# Nanobody variants against the acyl-coenzyme A thioesterase PaaI

Target, PaaI from Bacteroidota: MIVENHIQKDEFAKLIGIEILEAYNGYAKMRMPITKNHLNGLGSVQGGALFTLADYTMGAASNSMGGECVTLNAQIDYFRGKSEGVLISIAKPVKQGKTIILYDVEVRMEDTDQLIAVFRGTAFRKR

Starting nanobody, numbered sequentially along the chain: QVQLVESGGGSVQAGGSLRLSCAASGTLSDFNHVGWFRQAPGKEREGVAALNTKYGSTYYADSVKGRFTVSLDNAKNTVYLQMNSLKPEDTALYYCAATDNRDGIVYDPNDYDYWGQGTQVTVSA

Co-folded model of the target and the binder:
Amino acid sequence: MIVENHIQKDEFAKLIGIEILEAYNGYAKMRMPITKNHLNGLGSVQGGALFTLADYTMGAASNSMGGECVTLNAQIDYFRGKSEGVLISIAKPVKQGKTIILYDVEVRMEDTDQLIAVFRGTAFRKR
Amino acid sequence: QVQLVESGGGSVQAGGSLRLSCAASGTLSDFNHVGWFRQAPGKEREGVAALNTKYGSTYYADSVKGRFTVSLDNAKNTVYLQMNSLKPEDTALYYCAATDNRDGIVYDPNDYDYWGQGTQVTVSA
């Protein structure tokens, strides 16, 4: 299930190939096949691409409950570099208030479930 | 110390079905991965099916894909393996396994910390 809203209009997410698999009830799941355009100079997925994937996943999750949510802050820990394969990103709420929603997002390999990155973010409901 | 206990093994004709259960002394949803492995005589232990308990992702070996289903019932604290369309080559000792290691390969037995003693599945032609 994918709630229809403004999150589908994100041109930067489309540019880097993020696919929405699920977005409903404060939950979201994304898929991003790794391409050469994601790779840094050492041949691994660029940390910013991983951050974008995780942040977009939180954005879809928080906005799936109505209103307009934006990222207030976030941090990411990178566990493993990859040069190929498919990334899966899943956001789940940690604490859900009316204005402030804390999220955990994990980025993992589709085929092995091997951990790539862990993201903790705060979504802010503007309205 | 987590204890895992398998049940539901037995003998069945090819084409039949069995459902394995695995009960745990600790809460299964607190692990990162829970899964099923098997070992046939003279072969190495291999991953069959597993799941990520936090996110619900499931993994299947190519040899069982489409025939086996792994599931977790949090209310009963039990992981199941539904085995359909069984073949003689599915004959093996089946183990339940779990790990709280967040950084591992889901079907690699070396990444699992806790193991049951196994339940025998025998499929006759």

All structures and binding changes described here were predicted by computation, and none was measured.

## p.Asn32Asp/p.Tyr55Phe

In the starting nanobody, Asn32 of CDR1 hydrogen-bonded to target Arg108, and Tyr55 of CDR2 lay against the target's strand residues Ile90, Lys92 and Glu106. Compared with that design, p.Asn32Asp/p.Tyr55Phe had the advantage in predicted binding and became the baseline.

Asp32 formed a salt bridge with Arg108, despite sitting near the like-charged Glu106. Phe55 kept the ring's contacts, while binder Tyr59 lost its grip on target Asp111 and Asp113. The new charge pair was a plausible source of the gain, though neither mutation was tested alone.

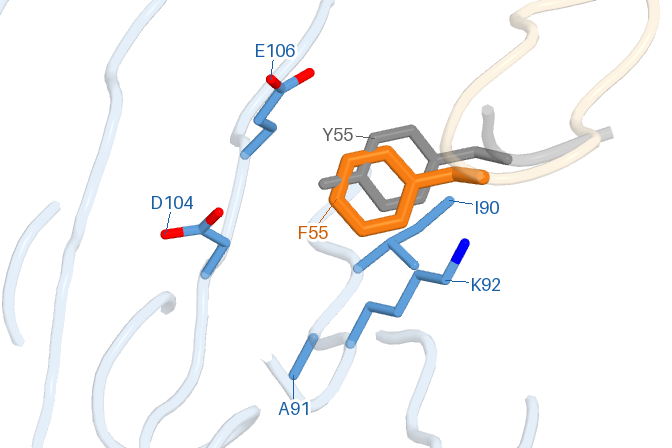
p.Tyr55Phe beside target Ile90, Lys92 and Glu106, with the old side chain in gray, the new one in orange and target residues in blue. Only one of the repeated predictions is pictured each time, with dashes for its possible hydrogen bonds; the discussion ignores those that don't recur across predictions.

## p.Tyr59Phe

Tyr59 of CDR2 now only grazed Asp111 in a target loop. For p.Tyr59Phe, predicted binding was higher, and the mutation was carried forward.

Phe59 settled against target Asp113, and binder Lys54 gained a salt bridge with target Glu106. Losing the hydroxyl probably let the ring sit more comfortably on this loop.

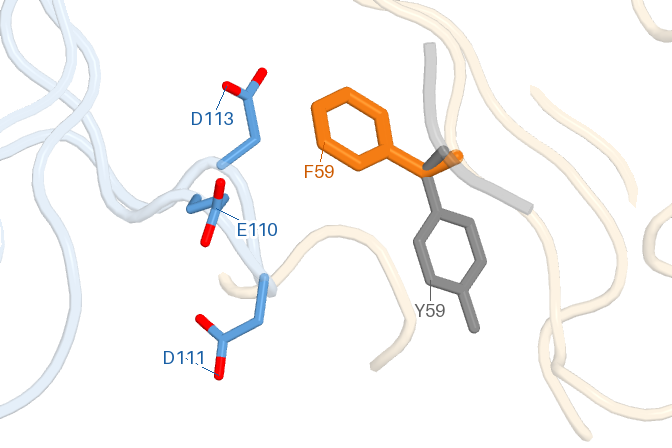
p.Tyr59Phe near target Glu110, Asp111 and Asp113.

## p.Asp32Val/p.Phe59Ala

Binder Asp32 was paired with target Arg108, and Phe59 rested on target Asp113. Carrying p.Asp32Val/p.Phe59Ala, the nanobody was severely impaired in predicted binding relative to the baseline.

No reliable pose emerged. Valine cannot form a salt bridge and alanine lacks the ring's reach, so either loss could have been responsible.

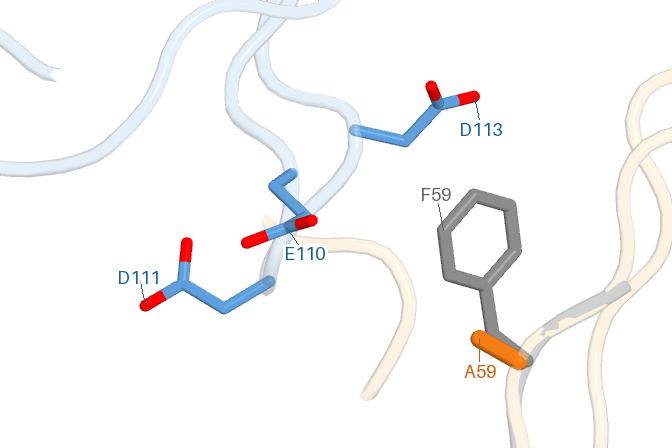
p.Phe59Ala laid onto the baseline pose, with target Glu110, Asp111 and Asp113.

## p.Phe59Lys/p.Arg102Ile

Phe59 leaned on target Asp113, while Arg102 of CDR3 formed a salt bridge with target Glu106, touched Leu115 and lay near the like-charged Arg108. After p.Phe59Lys/p.Arg102Ile, the nanobody was predicted to hold the target far more loosely than the baseline did.

The complex could not be modelled with confidence. Lysine might seem suited to an acidic loop, but any benefit was apparently outweighed by losing the ring, the arginine or both.

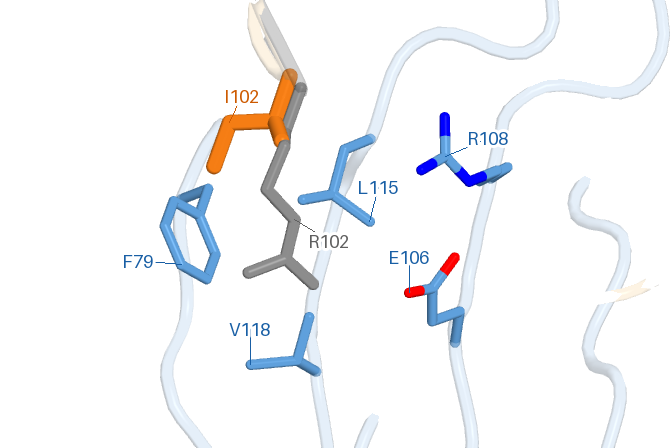
p.Arg102Ile among target Glu106, Arg108, Leu115 and Val118.

## p.Phe59Leu/p.Asp103Glu

Phe59 contacted target Asp113. Asp103 of CDR3 formed a salt bridge with target Arg80 and backbone hydrogen bonds with Arg80 and Gln114. Against p.Phe59Leu/p.Asp103Glu, the baseline had a large advantage in predicted binding.

Leu59 touched Thr112 and Asp113. Glu103 kept its bonds to Arg80 and reached Phe79, but lost the bond to Gln114. These modest changes did not readily explain so large a drop.

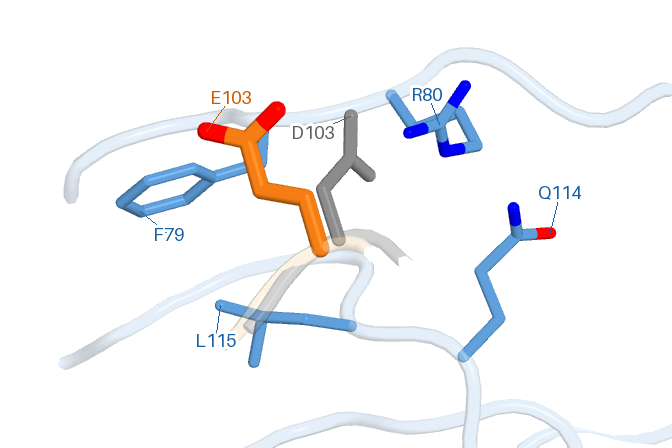
p.Asp103Glu with target Phe79, Arg80, Gln114 and Leu115.

## p.Asn52Tyr

Asn52 of CDR2 hydrogen-bonded to target Asp113. For p.Asn52Tyr, predicted binding was much lower than the baseline's.

The variant had no dependable pose. A bulky ring probably could not reproduce the bond that the compact amide made to this loop.

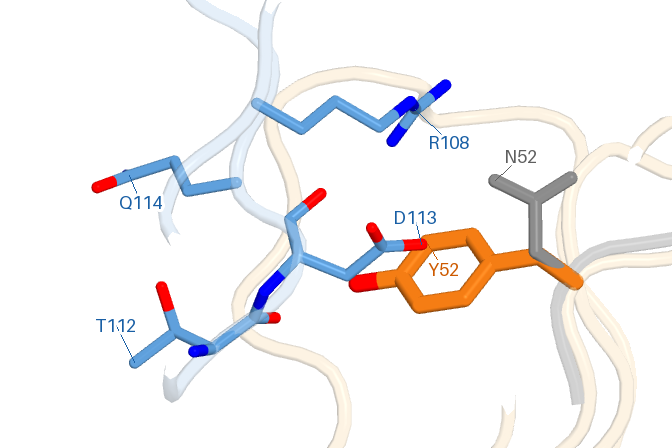
p.Asn52Tyr laid onto the baseline pose, with target Arg108, Thr112, Asp113 and Gln114.

## p.Phe55Val/p.Gly104Val

Binder Phe55 spanned target Ile90, Lys92 and Glu106, while Gly104 of CDR3 only brushed the target loop from Thr112 to Gln114. Carrying p.Phe55Val/p.Gly104Val, the nanobody was improved in predicted binding, and this became the baseline.

Val55 touched only Ile90, and Val104 remained peripheral, now also skimming Leu115. Binder Lys54 lost its salt bridges to target Asp104 and Glu106, and binder His33 no longer packed against Asp113. The contacts therefore did not explain the gain. Valine may have suited the hydrophobic Ile90, or replacing glycine may have stiffened CDR3.

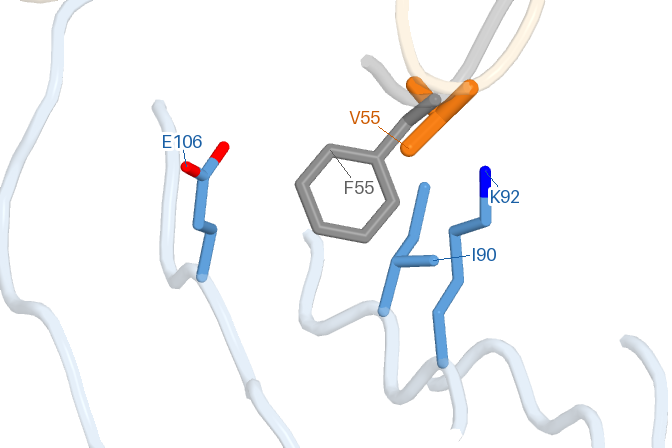
p.Phe55Val beside target Ile90, Lys92 and Glu106.

## p.Phe59Tyr/p.Ile105Leu

Phe59 sat against target Asp113, and Ile105 of CDR3 against target Thr112 and Gln114. After p.Phe59Tyr/p.Ile105Leu, the nanobody was expected to grip the target much more loosely than the baseline did.

Yet Tyr59 touched Asp111 and hydrogen-bonded to Asp113, and Leu105 kept the isoleucine's partners. The drop agreed with the earlier preference for phenylalanine at 59, but the contacts did not account for it, and Leu105 may have contributed.

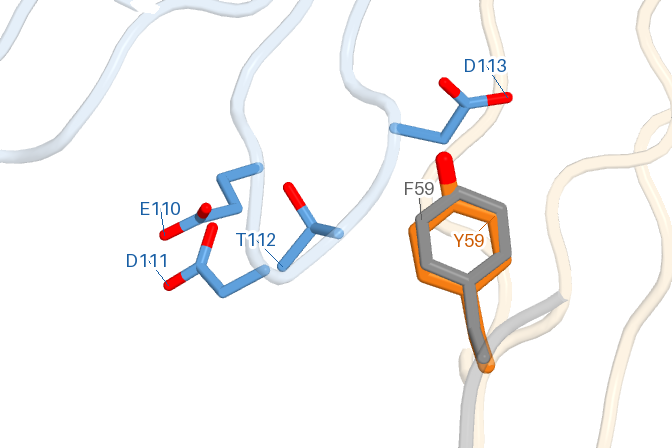
p.Phe59Tyr near target Asp111, Thr112 and Asp113.

## p.Val55Leu/p.Tyr107Asp

Val55 rested on target Ile90, and Tyr107 of CDR3 made only glancing contact with target Asp111. Between p.Val55Leu/p.Tyr107Asp and the baseline, the predicted advantage went heavily to the baseline.

No trustworthy pose was found. Asp107 would bring a negative charge toward an already acidic loop, making repulsion a reasonable suspect, although the effect of Leu55 was not separated out.

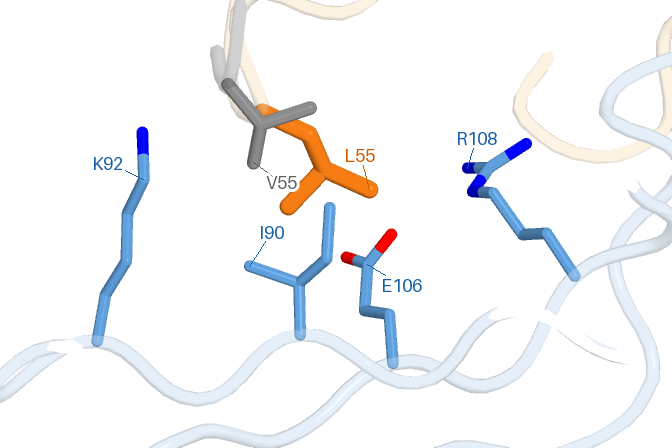
p.Val55Leu with target Ile90, Lys92, Glu106 and Arg108.

## p.Asn52Tyr with Val55 and Val104

In the current baseline, binder Asn52 still hydrogen-bonded to target Asp113. For p.Asn52Tyr in this setting, predicted binding was far lower.

This time a pose was obtained, with Tyr52 lying against target Arg108 and hydrogen-bonding to Glu106. Those contacts apparently could not make up for leaving Asp113.

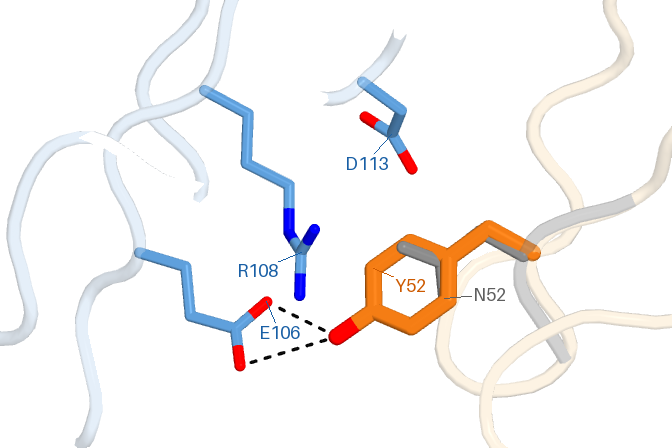
p.Asn52Tyr among target Glu106, Arg108 and Asp113.

## p.His33Lys/p.Arg102Trp

His33 of CDR1 hydrogen-bonded to target Asp113. Binder Arg102 had its salt bridge to target Glu106 and a backbone hydrogen bond with Arg108. Carrying p.His33Lys/p.Arg102Trp, the nanobody was greatly impaired in predicted binding relative to the baseline.

Its placement on the target was uncertain. Tryptophan added bulk without charge, and a flexible lysine may have been a poor substitute for the histidine's directed hydrogen bond.

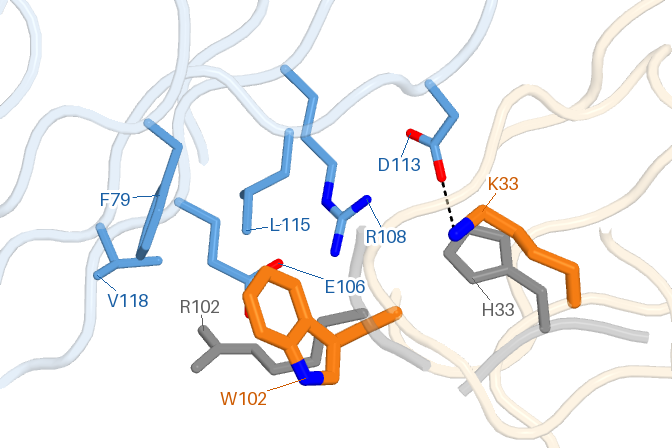
p.His33Lys/p.Arg102Trp with target Glu106, Arg108, Asp113 and Leu115.

## p.Asn52Ser/p.Val55Phe

Binder Asn52 was bonded to target Asp113, and Val55 touched target Ile90. After p.Asn52Ser/p.Val55Phe, the nanobody was predicted to hold the target more loosely than the baseline did.

Ser52 scarcely reached Asp113. Phe55 again covered Ile90, Lys92 and Glu106, and binder Lys54 regained its salt bridge with target Asp104. Serine was probably too short for the hydrogen bond, though the restored ring may also have carried a cost.

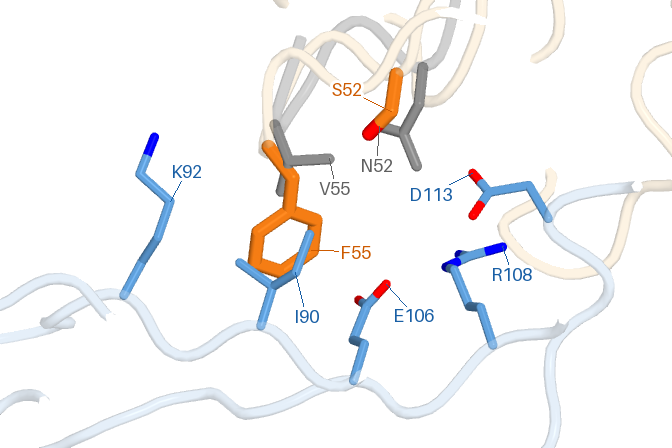
p.Asn52Ser/p.Val55Phe with target Ile90, Lys92, Glu106 and Asp113.

## p.His33Asn/p.Arg102Phe

Binder His33 engaged target Asp113, while Arg102 engaged target Glu106 and Arg108. Set against p.His33Asn/p.Arg102Phe, the baseline had a wide advantage in predicted binding.

The modelling gave no convincing pose. Phenylalanine could not pair with Glu106, and the shorter asparagine may have missed Asp113. Because both changed together, the damage could not be assigned to either.

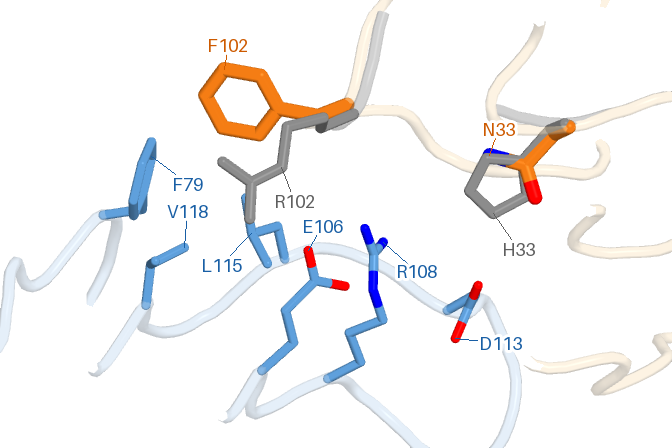
p.His33Asn/p.Arg102Phe laid onto the baseline pose, with target Glu106, Arg108 and Asp113.

## p.Ser57Asn/p.Arg102Lys

Ser57 of CDR2 lightly touched target Ile90, and binder Arg102 paired with target Glu106 close to Arg108. For p.Ser57Asn/p.Arg102Lys, predicted binding was lower than the baseline's.

Asn57 only brushed target Lys29 and Ile90. Lys102 kept both the salt bridge and the backbone hydrogen bond, so the contacts offered no clear explanation. Arginine's broader guanidinium group may have fitted better, or Asn57 may have been responsible.

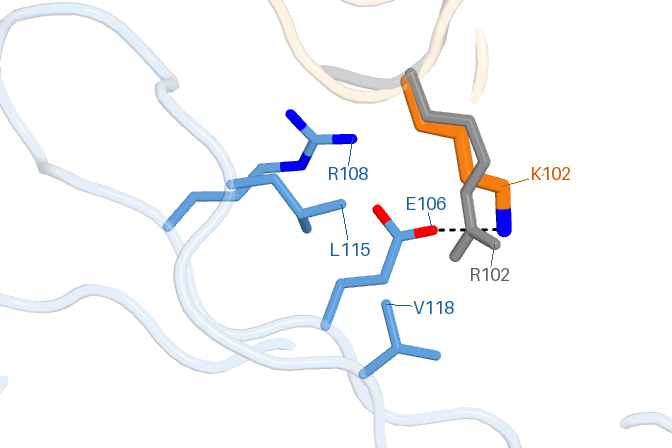
p.Arg102Lys among target Glu106, Arg108, Leu115 and Val118.

## p.Arg102Leu

Binder Arg102 was attracted to target Glu106, but its backbone hydrogen bond with Arg108 came with neighboring positive charges. Carrying p.Arg102Leu, the nanobody was impaired in predicted binding relative to the baseline.

Leu102 kept the backbone bond and lay against target Leu115, but lost the salt bridge. This isolated change suggested that pairing with Glu106 was worth more than hydrophobic contact and relief from the like charge.

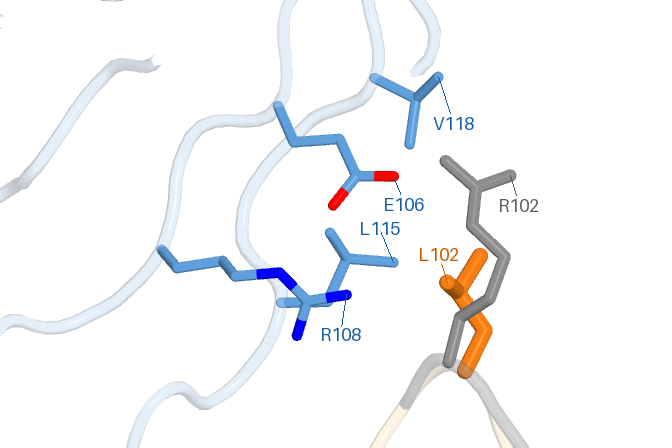
p.Arg102Leu with target Glu106, Arg108, Leu115 and Val118.

## p.Tyr107Leu

Binder Tyr107 sat at the rim of the interface, just grazing target Asp111. After p.Tyr107Leu, the nanobody was predicted to hold the target about as tightly as the baseline, which was retained.

Leu107 made no persistent target contact. Binder Val106 gained contact with target Asp113, while Ile105 lost contact with Gln114. The ring at 107 therefore seemed dispensable.

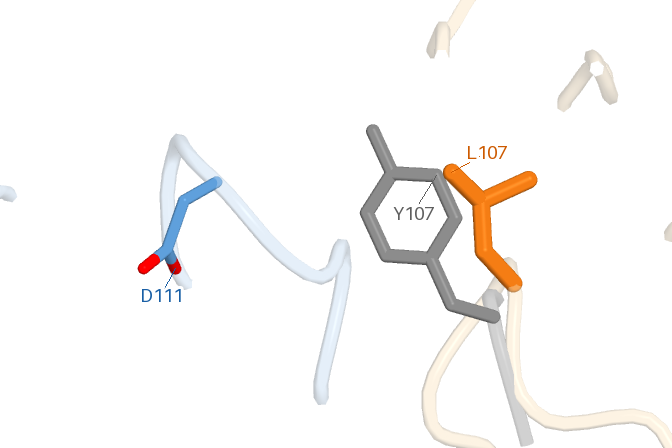
p.Tyr107Leu near target Asp111.

## The best design and what PaaI wants

The best design carried p.Asn32Asp/p.Tyr55Val/p.Tyr59Phe/p.Gly104Val. Its modelled interface was confident, and its predicted binding was far better than that of the starting nanobody.

Its sequence: QVQLVESGGGSVQAGGSLRLSCAASGTLSDFDHVGWFRQAPGKEREGVAALNTKVGSTFYADSVKGRFTVSLDNAKNTVYLQMNSLKPEDTALYYCAATDNRDVIVYDPNDYDYWGQGTQVTVSA

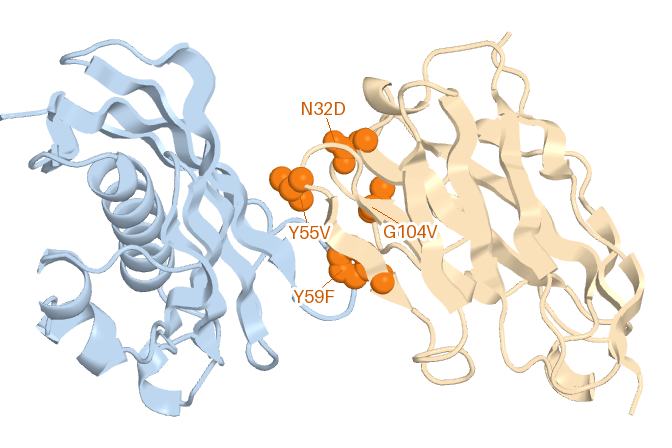
The final complex, with the target in pale blue, the nanobody in pale orange and the side chains that differ from the start as orange spheres.

The predictions favored complementary charges across the target's strands, with binder Arg102 facing Glu106 and Asp32 facing Arg108. Binder Asp103 also paired with Arg80 in a target loop. Valine at binder position 55 was enough to engage target Ile90, beside a backbone hydrogen bond between binder Lys54 and target Lys92.

Around target Asp113, they favored hydrogen bonds from binder His33 and Asn52, with phenylalanine rather than tyrosine at 59. Binder Ile105 and Val106 lay against target Thr112, with Val106 adding a backbone-to-backbone hydrogen bond. Val104 made little contact, and position 107 tolerated leucine.

The clearest things to avoid, according to the predictions, were a bulky ring at binder position 52 and loss of the positive charge at 102. Replacing His33, Asp32 or Phe59, lengthening Asp103 and placing an acid at 107 also looked risky, although that evidence came from paired mutations.